Engineer: The target is LSm8, a U6 snRNA-associated Sm-like protein: MTSTLESYMNRMVNVVTGDGRIIVGLLKGFDQLINLVIEDAHERSYSETEGVLTTPLGLYIIRGENVAIIGEIDEELDKRVDLENVKAAPLAPIWIPQ

The starting binder is this nanobody: EVQLVESGGGLVQAGGSLRLFCAASGFSISDYLMAWLRQAPGKRREWVAMIFPDGTAYYADSVKDRFTISRDNAKNTVSLQMNSLKPEDTAIYFCAAYSMPEPGNYKQKKHWGQGTQVTVSS

The predicted pose of the binder on its target:
Amino acid sequence: MTSTLESYMNRMVNVVTGDGRIIVGLLKGFDQLINLVIEDAHERSYSETEGVLTTPLGLYIIRGENVAIIGEIDEELDKRVDLENVKAAPLAPIWIPQ
Amino acid sequence: EVQLVESGGGLVQAGGSLRLFCAASGFSISDYLMAWLRQAPGKRREWVAMIFPDGTAYYADSVKDRFTISRDNAKNTVSLQMNSLKPEDTAIYFCAAYSMPEPGNYKQKKHWGQGTQVTVSS
């Protein structure tokens, strides 16, 4: 488990949280509870009516129990996406925290 | 009333060492990610070291094996031991605290100190 996260260190990652938020940035660290530290993080907010809104977060911590998905971003492909023209429904919450 | 106060900065010759200290008041660091960041003139602020509540530490590649971050939750302090200093380490060093988010609440509290100057002469 932790060896898989080590392969994402210093890479651009896309983190989907349990409530459906999309956080993008550089993975800079994690602890034994899989809490994540993301550098130069931003949130990508989707809507059906406007392009993707990016909100800068800086150094951002995501509690491990709230991580639904983590994946590496292909930076060259990501640069080609025109986020201002991407429209889609936001994700619904994936689970309800206990 | 929440404060982070850095100390220990100064002028040092290349190859020398300094130990920075950060004292927190108005909150407990026990549930915080603690970090040191630095900013050289005309450059963007960059992280240097971070330490999780459980003691797990990470370092920027440029300082790895030369710097050591430590925390003392009982004294509410964080320190940065800086060895083998280089002129490129010259910067204002900031202590920062980032709260660990509560389950289901993604808001973070962030606290910053005023910074302490470190100058490394060649």

How does it sit?

Analyst: Every structure and binding effect here is a computational prediction, not a measurement. Numbering is sequential along each chain rather than by an antibody scheme.

The binder's CDR2 residues F52 and Y58 cover the target strand around G29 and F30, while its L33 in CDR1 spans target V37 and I61. CDR3 surrounds that isoleucine with Y98, M100, P101 and Q108, and extends Y106 toward target D19 and R21. This design is our first template, the running best on which substitutions are made.

Engineer: How would you characterise the impact of S99T on the bound state?

Analyst: It is predicted to be essentially unaltered. Serine and threonine at this CDR3 position both just graze target I61, so the extra methyl group finds no new contact.

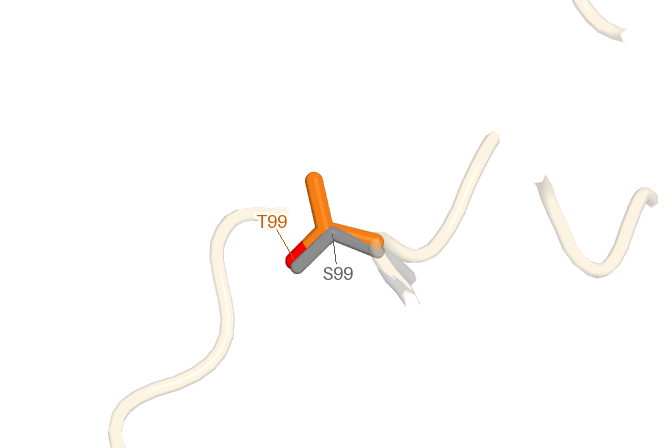
S99T, with the old side chain gray and the new orange; target residues, otherwise blue, are too distant to appear. The close-ups each come from a single predicted structure, whose polar contacts are dashed; the text follows the consensus of the predictions, so the two can differ.

Engineer: Were the binder to carry P103H, how would it fare?

Analyst: Likely on par with the template, which stays. The CDR3 proline rests against target R63 and E65. Histidine hydrogen-bonds to E65 and touches target Q98, while binder Y106 reaches target P97, but the exchange brings no clear advantage.

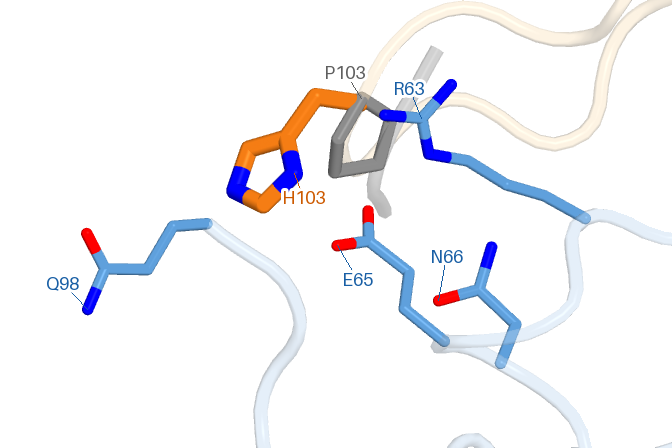
P103H beside target R63, E65, N66 and Q98.

Engineer: I need a binder at least as good as the template. Does L33E/Y106F clear that bar?

Analyst: No, it is predicted to fall short. The binder cannot be placed reliably, so its new contacts are unknown. A charge against hydrophobic target V37 and I61 could be costly, but this trial cannot separate that from losing the tyrosine hydroxyl.

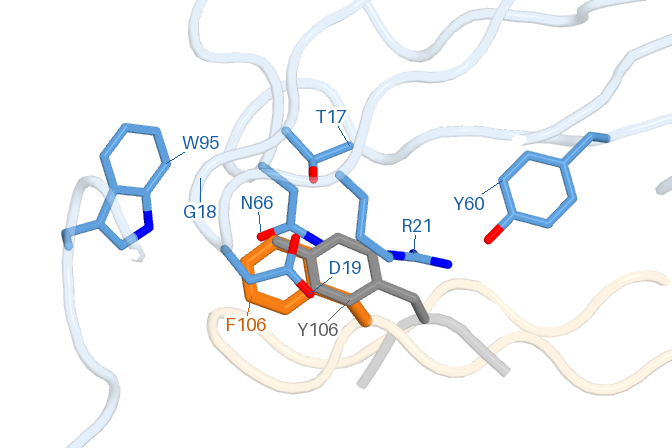
Y106F, from L33E/Y106F, with target residues including D19, R21 and Y60.

Engineer: Does F52K/E102D bring about stronger binding?

Analyst: No, predicted binding weakens greatly, and no dependable pose emerges. In the template, F52 covers target G29, F30, D31, N35 and V37, whereas E102 only brushes target R63 and N66. Replacing that broad aromatic contact with a flexible, charged chain is the likelier cause, though neither substitution is isolated.

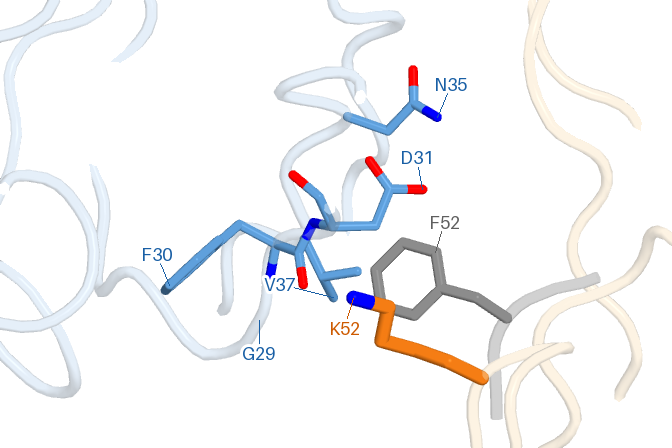
F52K among target G29, F30, D31, N35 and V37.

Engineer: What does Y106F alone do to the bound state?

Analyst: Its computed stability is about the same. Phenylalanine keeps tyrosine's contacts with target T17, D19, R21 and N66, and the backbone hydrogen bond to Y60, though binder P103 leaves target R63. The hydroxyl seems dispensable, which points to L33E as the problem in the earlier pair. The starting design remains the template.

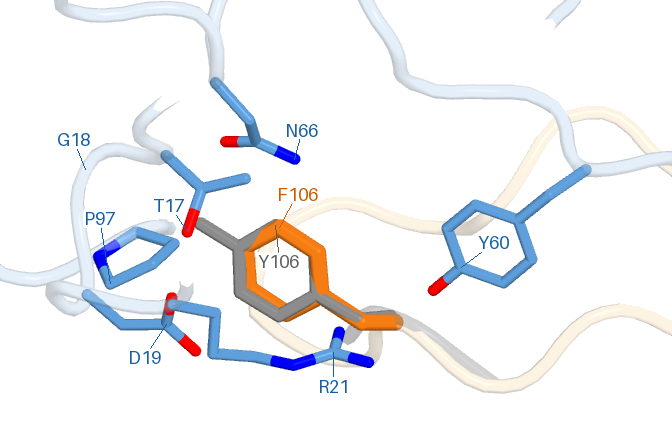
Y106F near target T17, D19, R21, Y60 and N66.

Engineer: How would a binder carrying M100F/P101V fare?

Analyst: Likely better than the template. F100 keeps methionine's contacts with target N35 and I61 and adds R63. V101 touches target Y60 as well as I61, and forms backbone-to-backbone hydrogen bonds with I61 and R63. Unlike proline, valine has a backbone NH to donate, which may help CDR3 pair with this strand.

Binder D31 and E102 also gain salt bridges to target R63, while binder P103 and Y106 lose some contacts. The substitutions share the credit, and both enter the template.

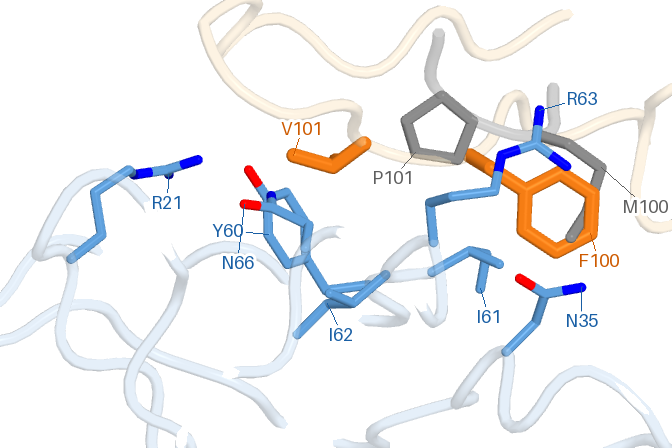
M100F/P101V with target N35 and the stretch from Y60 to R63.

Engineer: Is Y106H at least as good as this new template?

Analyst: Yes, it is predicted to surpass it, and is carried forward. The smaller, polar ring gives up target D19 but keeps R21 and the backbone hydrogen bond to Y60. Binder V101 gains a backbone hydrogen bond to target N66, so the benefit may come from how the loop settles.

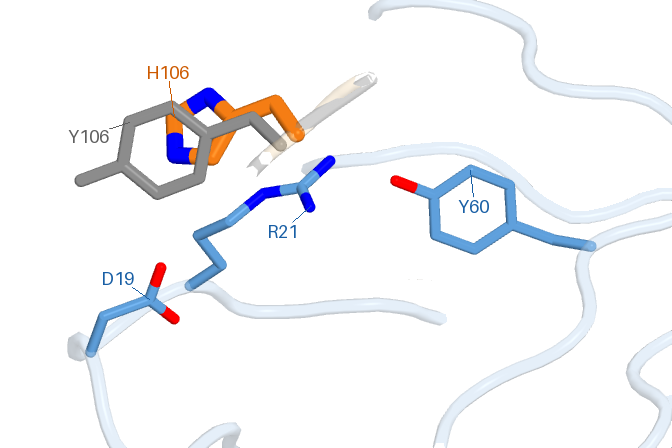
Y106H beside target D19, R21 and Y60.

Engineer: Does D54T strengthen binding?

Analyst: No, modelled binding weakens. Binder D54 in CDR2 lies near target D31, so removing its like charge might seem helpful. Yet threonine hardly reaches that residue, and binder V101 and E102 lose backbone hydrogen bonds to target N66. The local contacts don't explain those distant losses.

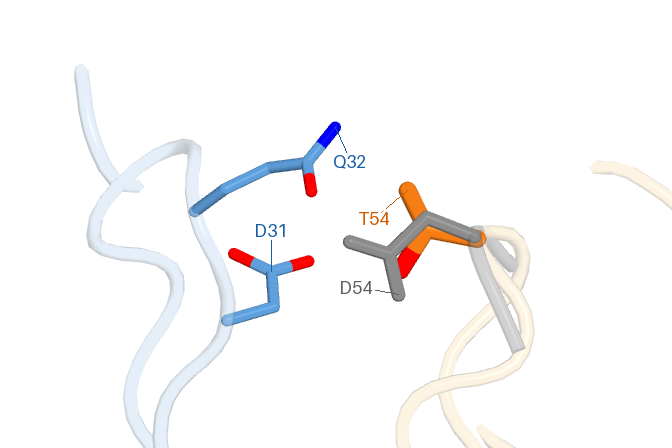
D54T next to target D31 and Q32.

Engineer: How does F100Y affect the bound state?

Analyst: It is strongly destabilised in the prediction. Tyrosine still meets target N35, I61 and R63, but neighbouring binder V101 loses its packing against I61 and its backbone bonds to R63 and N66. Accommodating the hydroxyl may push the loop out of alignment.

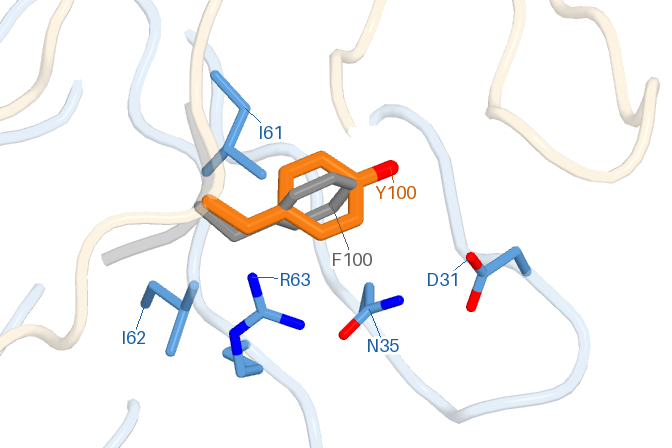
F100Y amid target D31, N35, I61, I62 and R63.

Engineer: Were the binder to carry Y58F/N105E, how would it compare?

Analyst: Likely level with the template, so neither is kept. F58 still lies against target M9, G29 and F30, but lacks the hydroxyl that bonded to F30's backbone. In CDR3, N105 only skims target D19, whereas E105 makes a backbone hydrogen bond to target R21. A loss and a gain may cancel, or both may be unimportant.

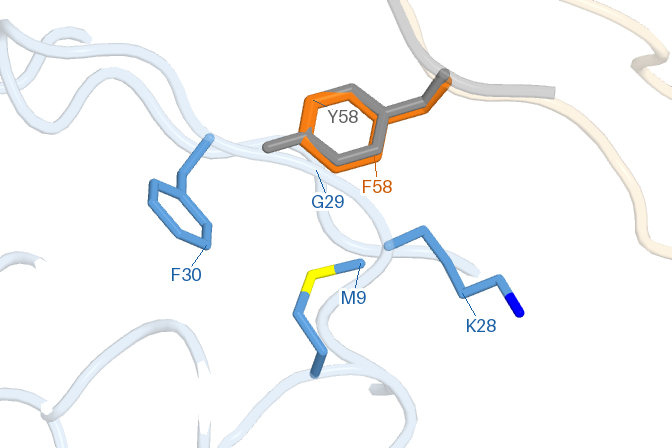
Y58F against target M9, K28, G29 and F30.

Engineer: Does S99F clear the bar set by the template?

Analyst: No, it is expected to fall far short. Serine's faint contact with target I61 goes, and phenylalanine finds no lasting partner. Backbone bonds from binder V101 to target R63 and from binder E102 to target N66 disappear. Since threonine was tolerated earlier, the ring's bulk probably distorts CDR3.

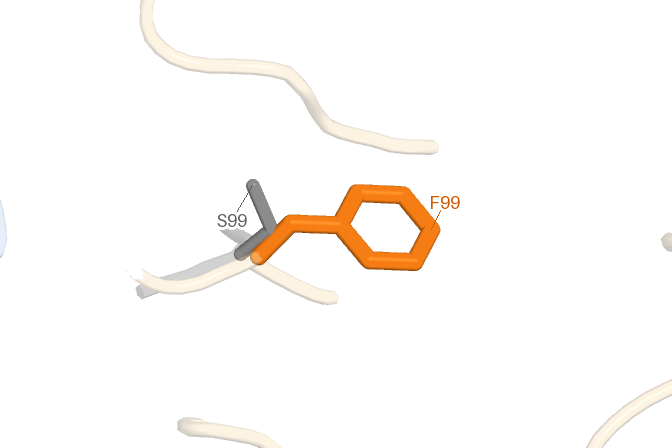
S99F, with no target residue near enough to show.

Engineer: Does T56I/V101W give stronger binding?

Analyst: No, computed binding weakens. In CDR2, isoleucine turns a light touch into packing against target D31 and Q32. Tryptophan keeps the backbone pairing and reaches target T17, D19, R21 and I62, but stops packing against I61. Binder W47, E102 and G104 lose hydrogen bonds to target E39, N66 and D19, respectively. The added bulk may come at the expense of the surrounding fit.

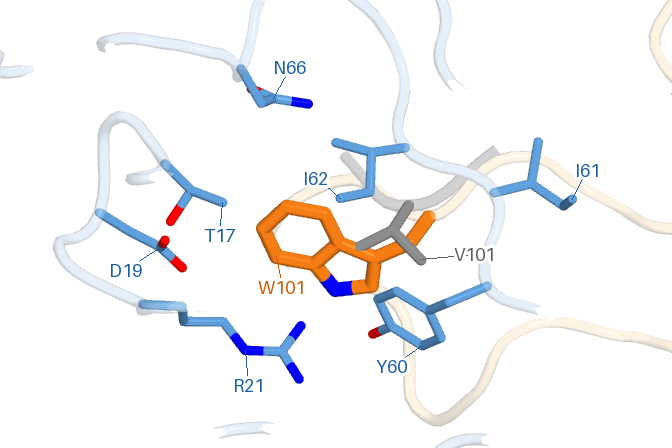
V101W with target residues including T17, D19, R21, Y60 and I62.

Engineer: How would you characterise the effect of F52Y?

Analyst: The modelled bound state is severely destabilised, with no trustworthy placement of the binder. Phenylalanine's site, between target G29, F30, D31, N35 and V37, may lack room or a partner for a hydroxyl. Together with the lysine trial, this suggests a need for a nonpolar side chain.

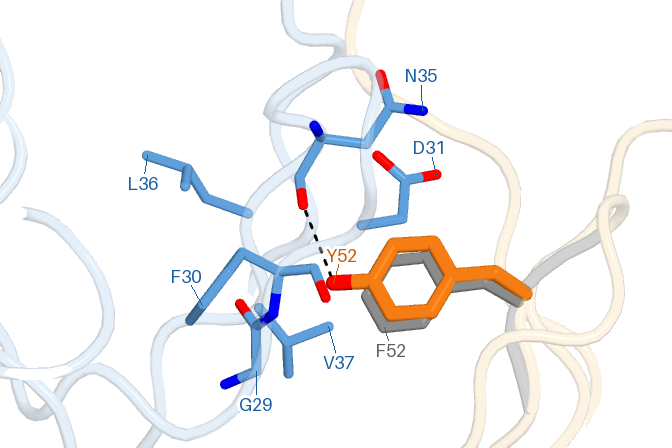
F52Y among target G29, F30, D31, N35, L36 and V37.

Engineer: How would the binder fare with L33G?

Analyst: Likely far worse than the template. Glycine loses leucine's contact with target V37 and scarcely reaches I61. Despite some new contacts elsewhere, the salt bridge from binder D31 to target R63 also goes. As with glutamate here, losing hydrophobic cover is a plausible cause.

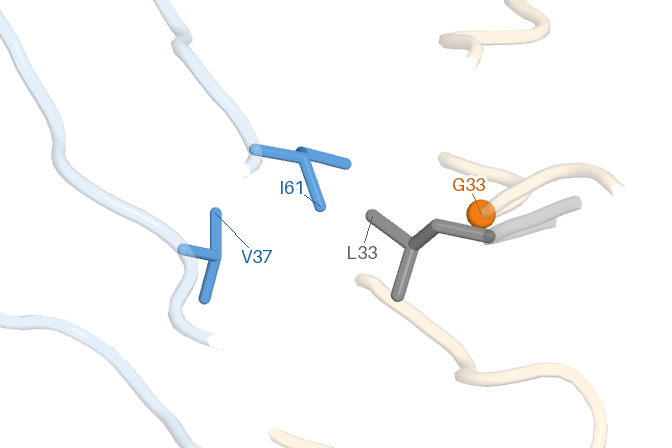
L33G opposite target V37 and I61.

Engineer: Does D31Y on the binder at least match the template?

Analyst: No, the prediction puts it far below. This CDR1 aspartate forms a salt bridge with target R63, which neutral tyrosine cannot replace. That may explain the drop, but the variant's pose is too uncertain to describe.

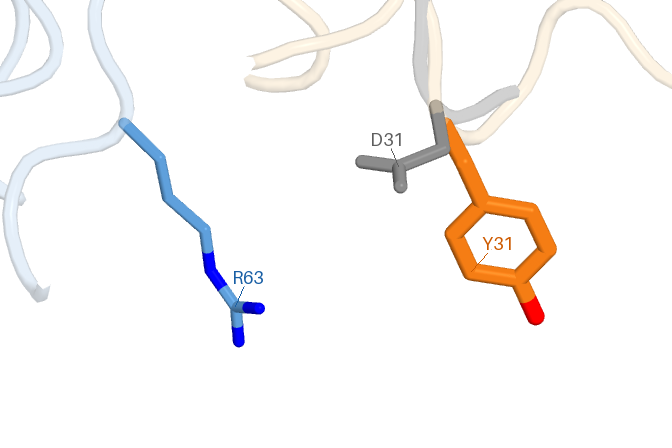
Binder D31Y beside target R63.

Engineer: Does V101I/G104K bring about tighter binding?

Analyst: No, binding is predicted to weaken. Neither new residue holds steady contact, so V101's strand pairing and G104's backbone bond to target D19 are gone. Target R63 loses its salt bridges, and binder E102 turns to target R21. The loop appears to rearrange, perhaps from isoleucine's extra bulk or the loss of glycine's flexibility.

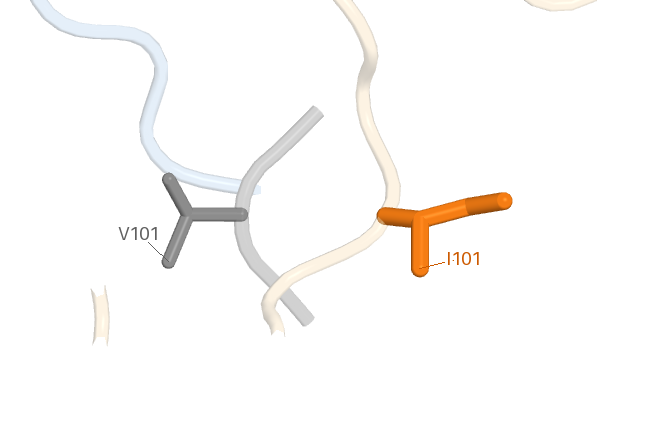
V101I, with the old binder overlaid on the new pose and no target residue close enough to draw.

Engineer: What is the impact of F100W/P103M on the bound state?

Analyst: It is predicted to be greatly destabilised. Tryptophan adds target I62 to phenylalanine's contacts, and methionine extends beyond target N66 to G18, D19 and W95. However, binder V101 loses its packing with target I61 and its backbone bond to R63. That echoes F100Y and suggests an oversized ring, although P103M may contribute.

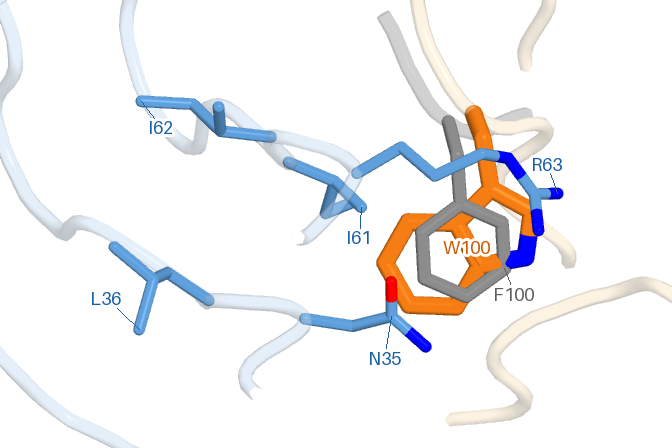
F100W amid target N35, L36, I61, I62 and R63.

Engineer: Were the binder to carry N105E/K110E, how would it fare?

Analyst: Likely better, and it becomes the template. E105 again trades a faint contact with target D19 for a backbone bond to R21. K110 only grazes target L57 and L59, and E110 has no stable contact. Binder F100 gains target I62, binder P103 gains target D19, and binder H106 swaps packing against R21 for a backbone bond, while framework W47 loses its bond to target E39.

Added negative charge may suit the target's nearby arginines. N105E brought no net gain alongside Y58F, however, and neither substitution appears alone, so the credit belongs to the pair.

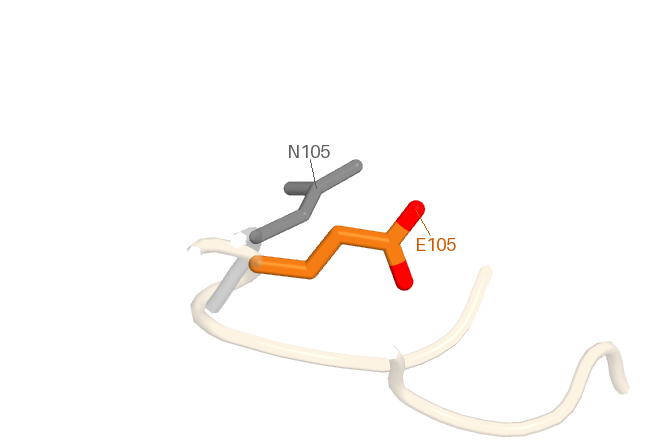
N105E, with no target residue within drawing distance.

Engineer: Which design is best overall?

Analyst: The one carrying M100F/P101V/N105E/Y106H/K110E. It has a confidently modelled interface and is predicted to bind far better than the start: EVQLVESGGGLVQAGGSLRLFCAASGFSISDYLMAWLRQAPGKRREWVAMIFPDGTAYYADSVKDRFTISRDNAKNTVSLQMNSLKPEDTAIYFCAAYSFVEPGEHKQKEHWGQGTQVTVSS

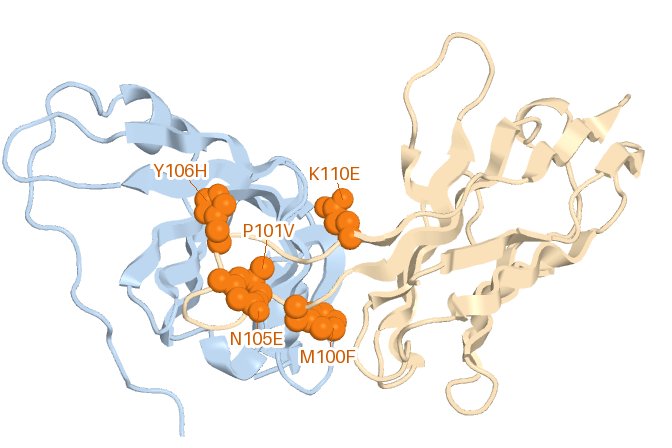
The whole final complex, with the target pale blue, the binder pale orange and side chains that differ from the start as orange spheres.

Engineer: What does this target want from a binder?

Analyst: The predictions favor hydrophobic cover over the target strands around V37 and I61, supplied by binder L33, F52 and F100. They favor valine at binder 101, its backbone paired with target I61 and R63, and acidic binder residues at 31 and 102 to meet that arginine. Further along CDR3, they prefer histidine at 106 and the glutamates at 105 and 110 together, with the loop's backbone bonding to target D19, R21 and Y60.

On the binder, they argue against adding a hydroxyl at 52 or 100, placing a large ring at 99, putting glycine or probably glutamate at 33, and giving up the aspartates at 31 and 54. Pairs that enlarge F100 or V101 also fare worse. Extra side-chain contact is not expected to pay when it disturbs CDR3's backbone hydrogen bonds.